The target is a serine protease from Chloroflexota.

Target sequence: MPNIIERVNRDMDRVIERVWESLVQIRNGFGAGAGTVWHPAGLIITNAHVLGAHGLTVTLRDGRTFPARVLAADRARDVAAIAVEASGLPTITLGDSRRLEPGQWVTAVGHPWGVTGAATAGIITGAGVALPEAPGLGREWIATDLHLRPGHSGGPLVDSEGRLVGINTIMAGPNVGLAIPAHVIVAFLQQALGSRAGVAPGSRAA

Starting binder sequence: SDEEELRRLLEERRGEDDFLLGVAWSFLEDGELSPAERRAFIRYLRALRDGSPEERRRARREAVDAVARVLERRRRRR

A model of the two together, with the target as the first chain:
């Protein structure tokens, strides 16, 4: 029977593989970032700062590439919604980002260029509106001890069961990673696209 | 009218897992759609019903563009 350390490593590999299916690469003409499939019909979330002045292209995990259409962006929260002409895309089950506690184990998954550590694991150090690590009065953030790289921007932050709790945004300092809570993204999408768009937990069929 | 037709077409597909249908419904109820935007969604819904794969793709692009135009209009009003 494998020891506890070997079992944890194997379990994390399975979580990352499942999460990776919902991760996309975004190219904006100057560089690349990540995106997270939010709806199987081609709705993708990324950071507003990943958007470029030129057209966007999205590359799926399976290698297919699509032009993307920007639907909405909120630069203050660093969130953007984009659409691609694809369907049947895998998504990540939402976790409860309103119930995050310091010390909870999380993993940031992204698409760093040619580097080991496309996934990095650590803990939540804080969540809420008044975090000393985060800019912006009245905006909710997740703070972590993760070392985020540019390729993590727009990718998922997941809990120990692989449920989506946030979207990675920026590194605020050494071992200080920030993410946008999933419930903030749900609210952004509902405000932009309406409550009938199926972008919240329990609003999609099956 | 186009409003009545769009409402009817959306009702026929209630519960389908396509976020654009939910968006169309929300914008229709909020009175946010221009006449051209209502027609774009009507064309999309008709293409889903009767269109070839190519016709569905074209109509979908037009519907996505309509969503973007509504949202840009909201942004300018802020």
């Amino acid at each position: 029977m494998p020891n506890i350390i070997e079992r944890v490593n194997r379990d994390m590999d399975r979580v990352i593989e499942r999460v990776w299916e919902s991760l996309v690469q975004i190219r904006n003409g100057f560089g690349a970032g990540a995106g997270t499939v939010w709806h199987p019909a081609g709705l993708i979330i990324t950071n507003a700062h990943v958007l470029g002045a030129h057209g966007l292209t999205v590359t799926l995990r399976d290698g297919r590439t699509f032009p993307a259409r920007v639907l909405a962006a909120d630069r203050a929260r660093d969130v953007a919604a984009i659409a691609v002409e694809a369907s049947g895309l895998p998504t990540i089950t939402l976790g409860d980002s309103r119930r995050l506690e310091p010390g909870q184990w999380v993993t940031a998954v992204g698409h760093p260029w040619g580097v080991t550590g496309a996934a990095t694991a650590g803990i939540i150090t804080g969540a809420g509106v008044a975090l000393p690590e985060a800019p912006g009065l009245g905006r909710e953030w997740i703070a972590t001890d993760l070392h985020l790289r540019p390729g993590h921007s727009g990718g998922p932050l997941v809990d120990s069961e692989g449920r989506l709790v946030g979207i990675n945004t920026i590194m605020a300092g050494p071992n200080v990673g920030l993410a946008i809570p999933a419930h903030v993204i749900v609210a952004f999408l509902q405000q932009a696209l309406g409550s009938r768009a199926g972008v919240a937990p329990g609003s999609r069929a099956a | 009218s186009d409003e009545e037709e769009l409402r009817r077409l959306l009702e026929e597909r209630r519960g389908e897992d396509d976020f654009l249908l939910g968006v169309a419904w929300s914008f229709l109820e909020d009175g946010e759609l221009s006449p051209a935007e209502r027609r774009a969604f009507i064309r999309y819904l008709r293409a889903l019903r009767d269109g070839s794969p190519e016709e569905r793709r074209r109509a979908r692009r037009e519907a996505v563009d309509a969503v973007a135009r509504v949202l840009e209009r909201r942004r300018r009003r802020r």

All structures and outcomes here are computed predictions, and none has been tested experimentally.

## Trial 1

Q: The binder's R57, in helix 4, rests against the target's E85. With R to A at position 57, how does predicted binding compare with the starting design?

A: It is about the same, and the start remains the working design. Alanine only grazes E85, so this contact seems dispensable.

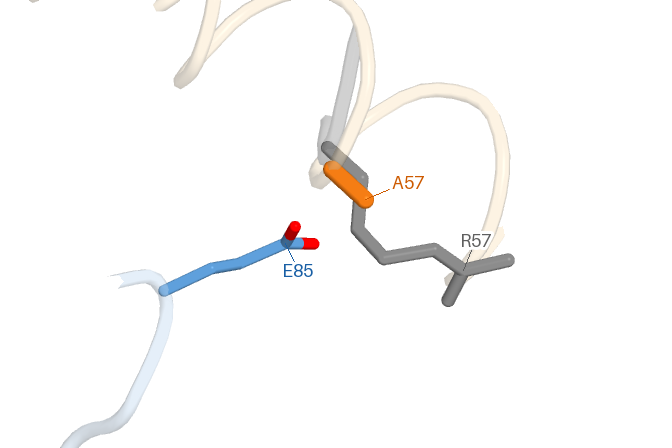
R to A at position 57 near the target's E85, with the old side chain gray, the new one orange and target residues blue. These views use one predicted model apiece and draw its polar contacts as dashes; the text goes by what most predictions agree on, which may be fewer bonds.

## Trial 2

Q: The binder's V64, in helix 4, lies against the target's R69. Would V to L at position 64 weaken predicted binding?

A: Yes, so it is dropped. The variant has no reliable placement on the target. Leucine may be too long to fit against this strand.

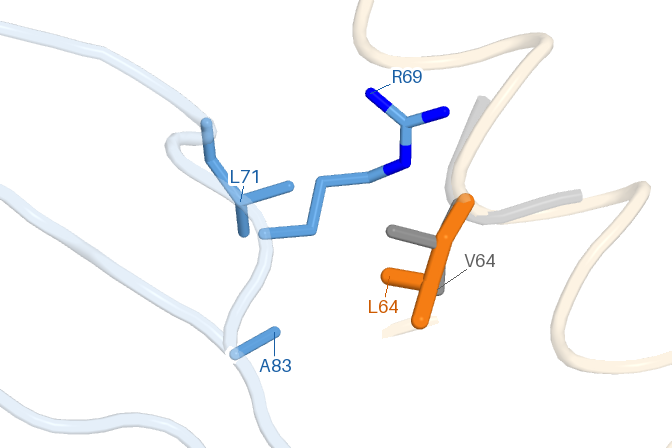
V to L at position 64, with the target's R69, L71 and A83.

## Trial 3

Q: The binder's loop residue D17 hydrogen-bonds to the target's H39. True or false: D to V at position 17 would impair predicted recognition.

A: True, and D17 stays. The variant's position is uncertain, but valine's side chain cannot hydrogen-bond, which may explain the decline.

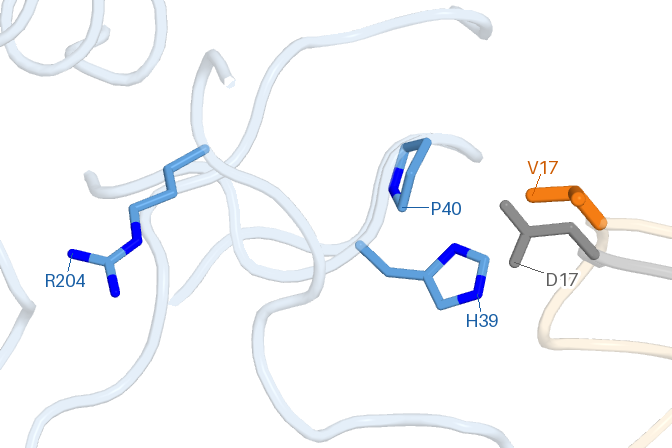
D to V at position 17, with the target's H39, P40 and R204.

## Trial 4

Q: The binder's last residue, R78, brushes the target's Q191. How does R to G at position 78 compare with the working design?

A: Predicted binding is similar, and the substitution is not kept. Glycine makes no lasting contact, while the binder's D17 gains one with the target's R204. The terminal side chain appears to contribute little.

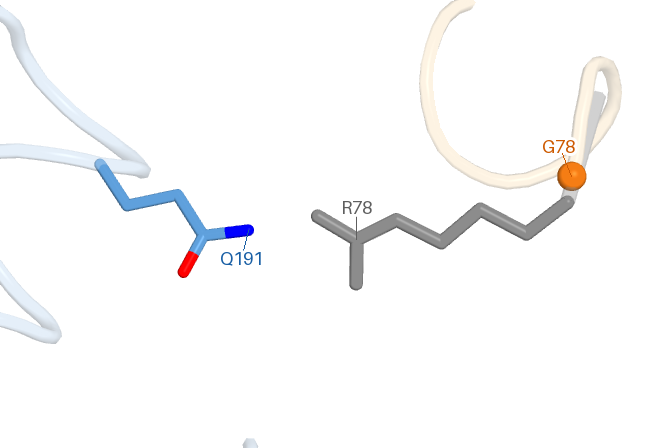
R to G at position 78, with the target's Q191.

## Trial 5

Q: Would D to Q at position 17, replacing the binder's hydrogen-bond partner for the target's H39, weaken predicted binding?

A: Yes, and it is set aside. Glutamine hardly reaches H39. Polarity alone seems insufficient: aspartate's shorter length or negative charge may matter.

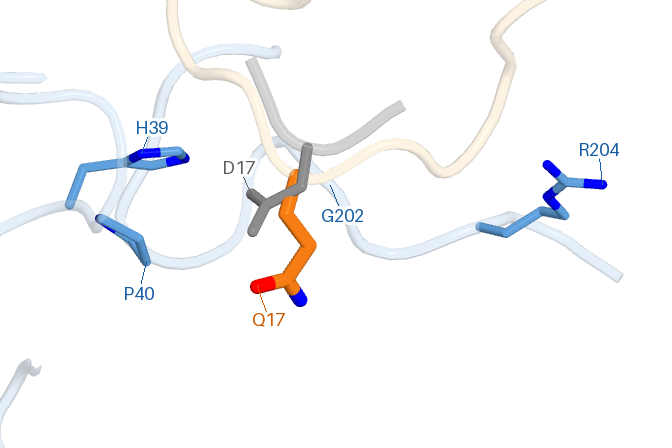
D to Q at position 17, with the target's H39, P40, G202 and R204.

## Trial 6

Q: The binder's V67, in helix 4, lightly touches the target's L71 and L193. True or false: V to L at position 67 would impair predicted recognition.

A: True, and severely, so V67 stays. No dependable binding arrangement emerges. Although leucine suits these hydrophobic neighbours chemically, there may be no room for it.

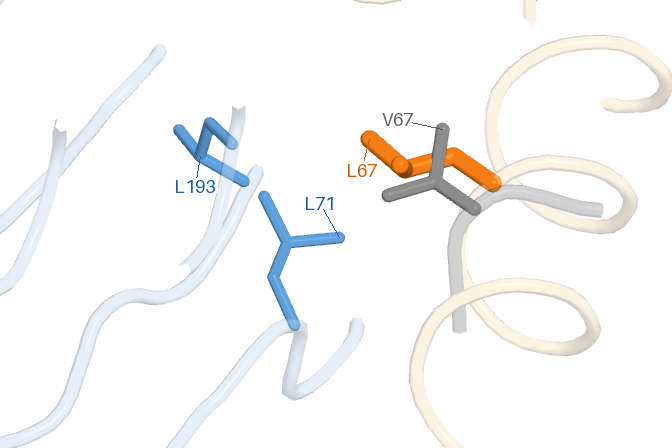
V to L at position 67, with the target's L71 and L193.

## Trial 7

Q: The binder's R60, in helix 4, hydrogen-bonds to the backbone of the target's A41 and V84. How does R to Y at position 60 compare with the working design?

A: It is predicted to bind far more weakly and is discarded. Its placement is unresolved. A rigid ring probably cannot replace arginine's flexible reach and multiple hydrogen-bond donors.

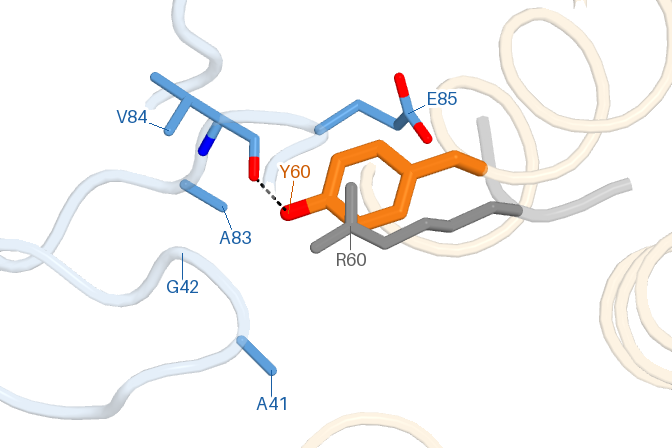
R to Y at position 60, with the target's A41, G42, A83, V84 and E85.

## Trial 8

Q: The binder's R61, in helix 4, forms a salt bridge with the target's E85. Would R to L at position 61 weaken predicted binding?

A: Yes, greatly, so R61 stays. The variant cannot be placed with confidence. Leucine has no charge to offer E85, which suggests this pairing matters much more than the contact from the binder's R57.

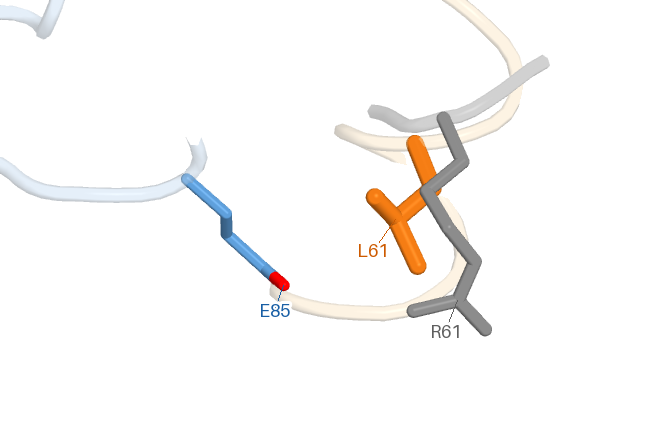
R to L at position 61, with the target's E85.

## Trial 9

Q: The binder's loop residue D18 skims the target's H39 and A41. True or false: D to N at position 18 would impair predicted recognition.

A: False: predicted recognition improves, and N18 enters the working design. Asparagine touches the same residues just as lightly, so the contacts do not explain the gain.

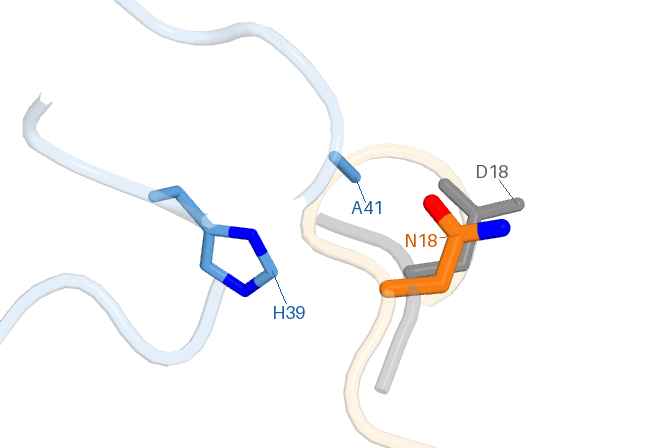
D to N at position 18, with the target's H39 and A41.

## Trial 10

Q: In the working design, the binder's D17 hydrogen-bonds to the target's H39. How does D to P at position 17 compare?

A: Predicted binding is much weaker, and D17 is retained. Proline makes only glancing contact with the target's H39, A41, A205 and A206. Like valine and glutamine, it does not supply the hydrogen bond, and it may also distort the loop.

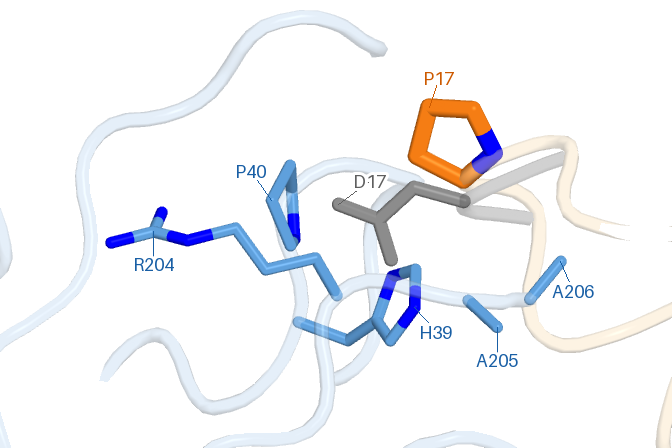
D to P at position 17, with the target's H39, P40, R204, A205 and A206.

## Trial 11

Q: The binder's V23, in helix 2, sits against the target's L193. Would V to A at position 23 weaken predicted binding?

A: No, it is predicted to bind far better, and A23 joins N18 in the working design. Alanine still meets L193, so the contacts give no clear reason. Its smaller size may ease the fit, and it favors helices more than valine does.

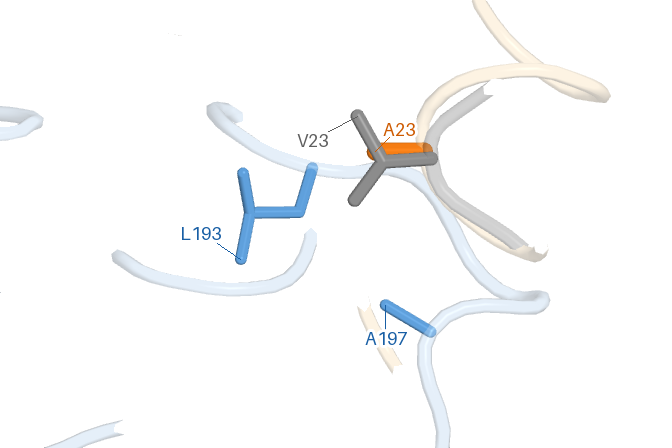
V to A at position 23, with the target's L193 and A197.

## Trial 12

Q: The binder's L71, in helix 4, presses on the target's L71 and A192. True or false: L to A at binder position 71 would impair predicted recognition.

A: False: predicted recognition improves, and A71 is carried forward. Alanine keeps only the A192 contact. The binder's F19 gains the target's L71 and leaves its A197. The binder's S26 now meets the target's G194 and hydrogen-bonds to its S195 backbone, while the binder's R74 loses its hydrogen bond to the A192 backbone. Removing bulk may let helix 2 settle more favorably.

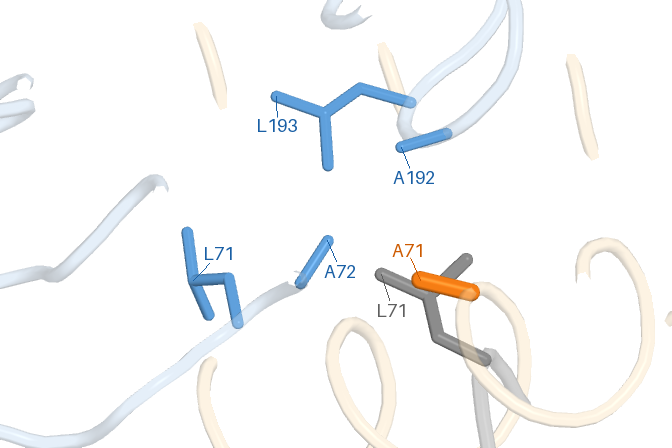
L to A at binder position 71, with the target's L71, A72, A192 and L193.

## Trial 13

Q: The binder's E29, in helix 2, lies along the target's R196 and forms a salt bridge with it. How does E to Q at position 29 compare with the working design?

A: It is expected to bind about as well and is not adopted. Glutamine keeps the contact without the salt bridge, and the binder's R78 no longer sits near the like-charged target R77. The bridge seems optional, though that relief could mask a cost.

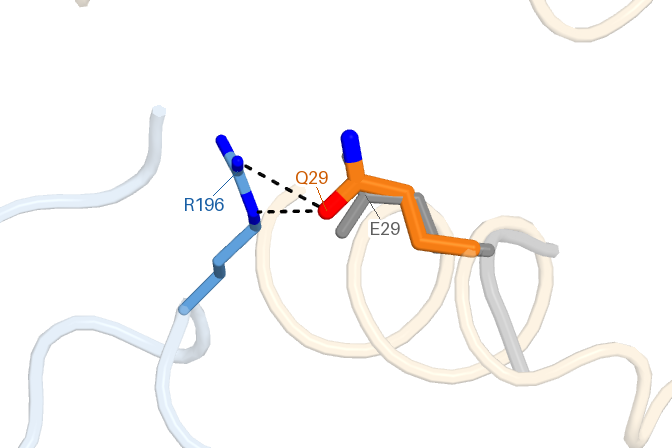
E to Q at position 29, with the target's R196.

## Trial 14

Q: The binder's A68, in helix 4, nestles against the target's L71. Would A to L at position 68 weaken predicted binding?

A: Yes, sharply, so A68 stays. Leucine only brushes the target's V70 and L71. The binder's F19 and V64 lose contact with the target's G42 and A83, respectively, suggesting that the extra bulk props the surfaces apart.

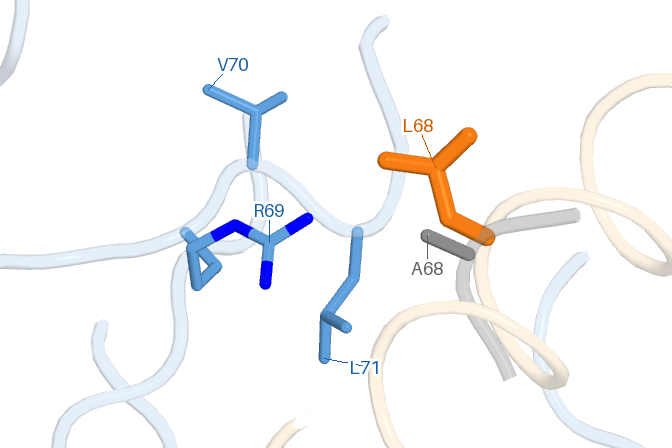
A to L at position 68, with the target's R69, V70 and L71.

## Trial 15

Q: The binder's R60 hydrogen-bonds to the target's A41 and V84 backbone and now also leans on its E85. True or false: R to Q at position 60 would impair predicted recognition.

A: True, and R60 is kept. Glutamine retains the E85 contact but loses the hydrogen bonds. As with tyrosine, arginine's reach to the backbone seems hard to replace.

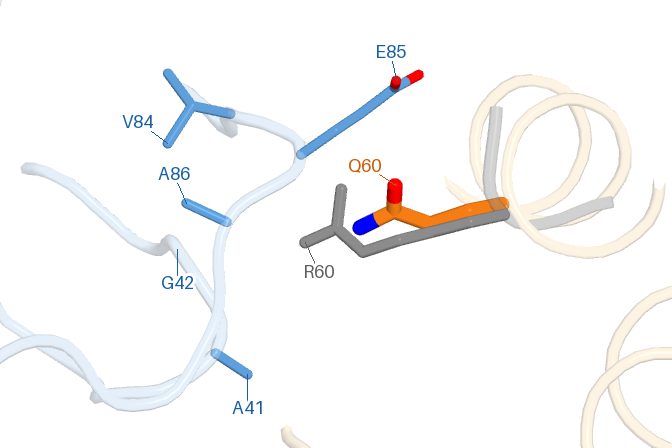
R to Q at position 60, with the target's A41, G42, V84, E85 and A86.

## What the target wants

The best design combines D to N at position 18, V to A at position 23 and L to A at position 71. It is predicted to bind far better than the start, with a confidently modelled interface.

Final binder sequence: SDEEELRRLLEERRGEDNFLLGAAWSFLEDGELSPAERRAFIRYLRALRDGSPEERRRARREAVDAVARVAERRRRRR

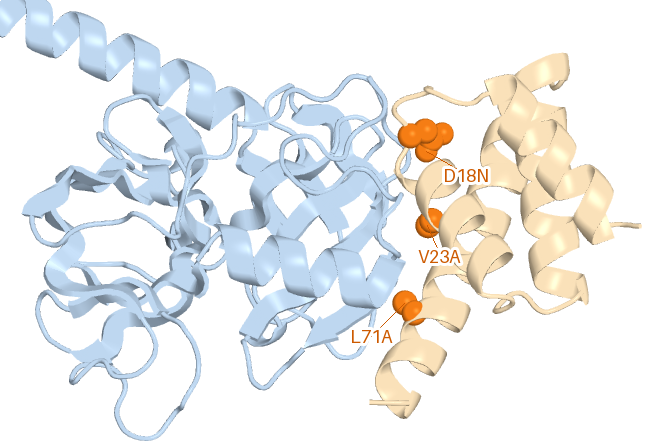
The final complex, with the target pale blue, the binder pale orange and the side chains that differ from the start as orange spheres.

The predictions favor three polar anchors on the binder: D17 for the target's H39, R60 for its A41 and V84 backbone, and R61 for its E85. They also prefer neutral asparagine to aspartate at binder position 18.

Around the target's R69, L71, A192 and L193, they favor compact hydrophobic side chains: alanine at binder positions 23, 68 and 71, and valine at 64 and 67. The binder's F19, W25, S26, F27, D65 and R74 also make modelled contacts but were never varied, while positions 29, 57 and 78 tolerate the substitutions tried.

The predictions argue against replacing the anchors, and against leucine at binder positions 64, 67, 68 and 71, where a close fit appears to count for more than hydrophobic bulk.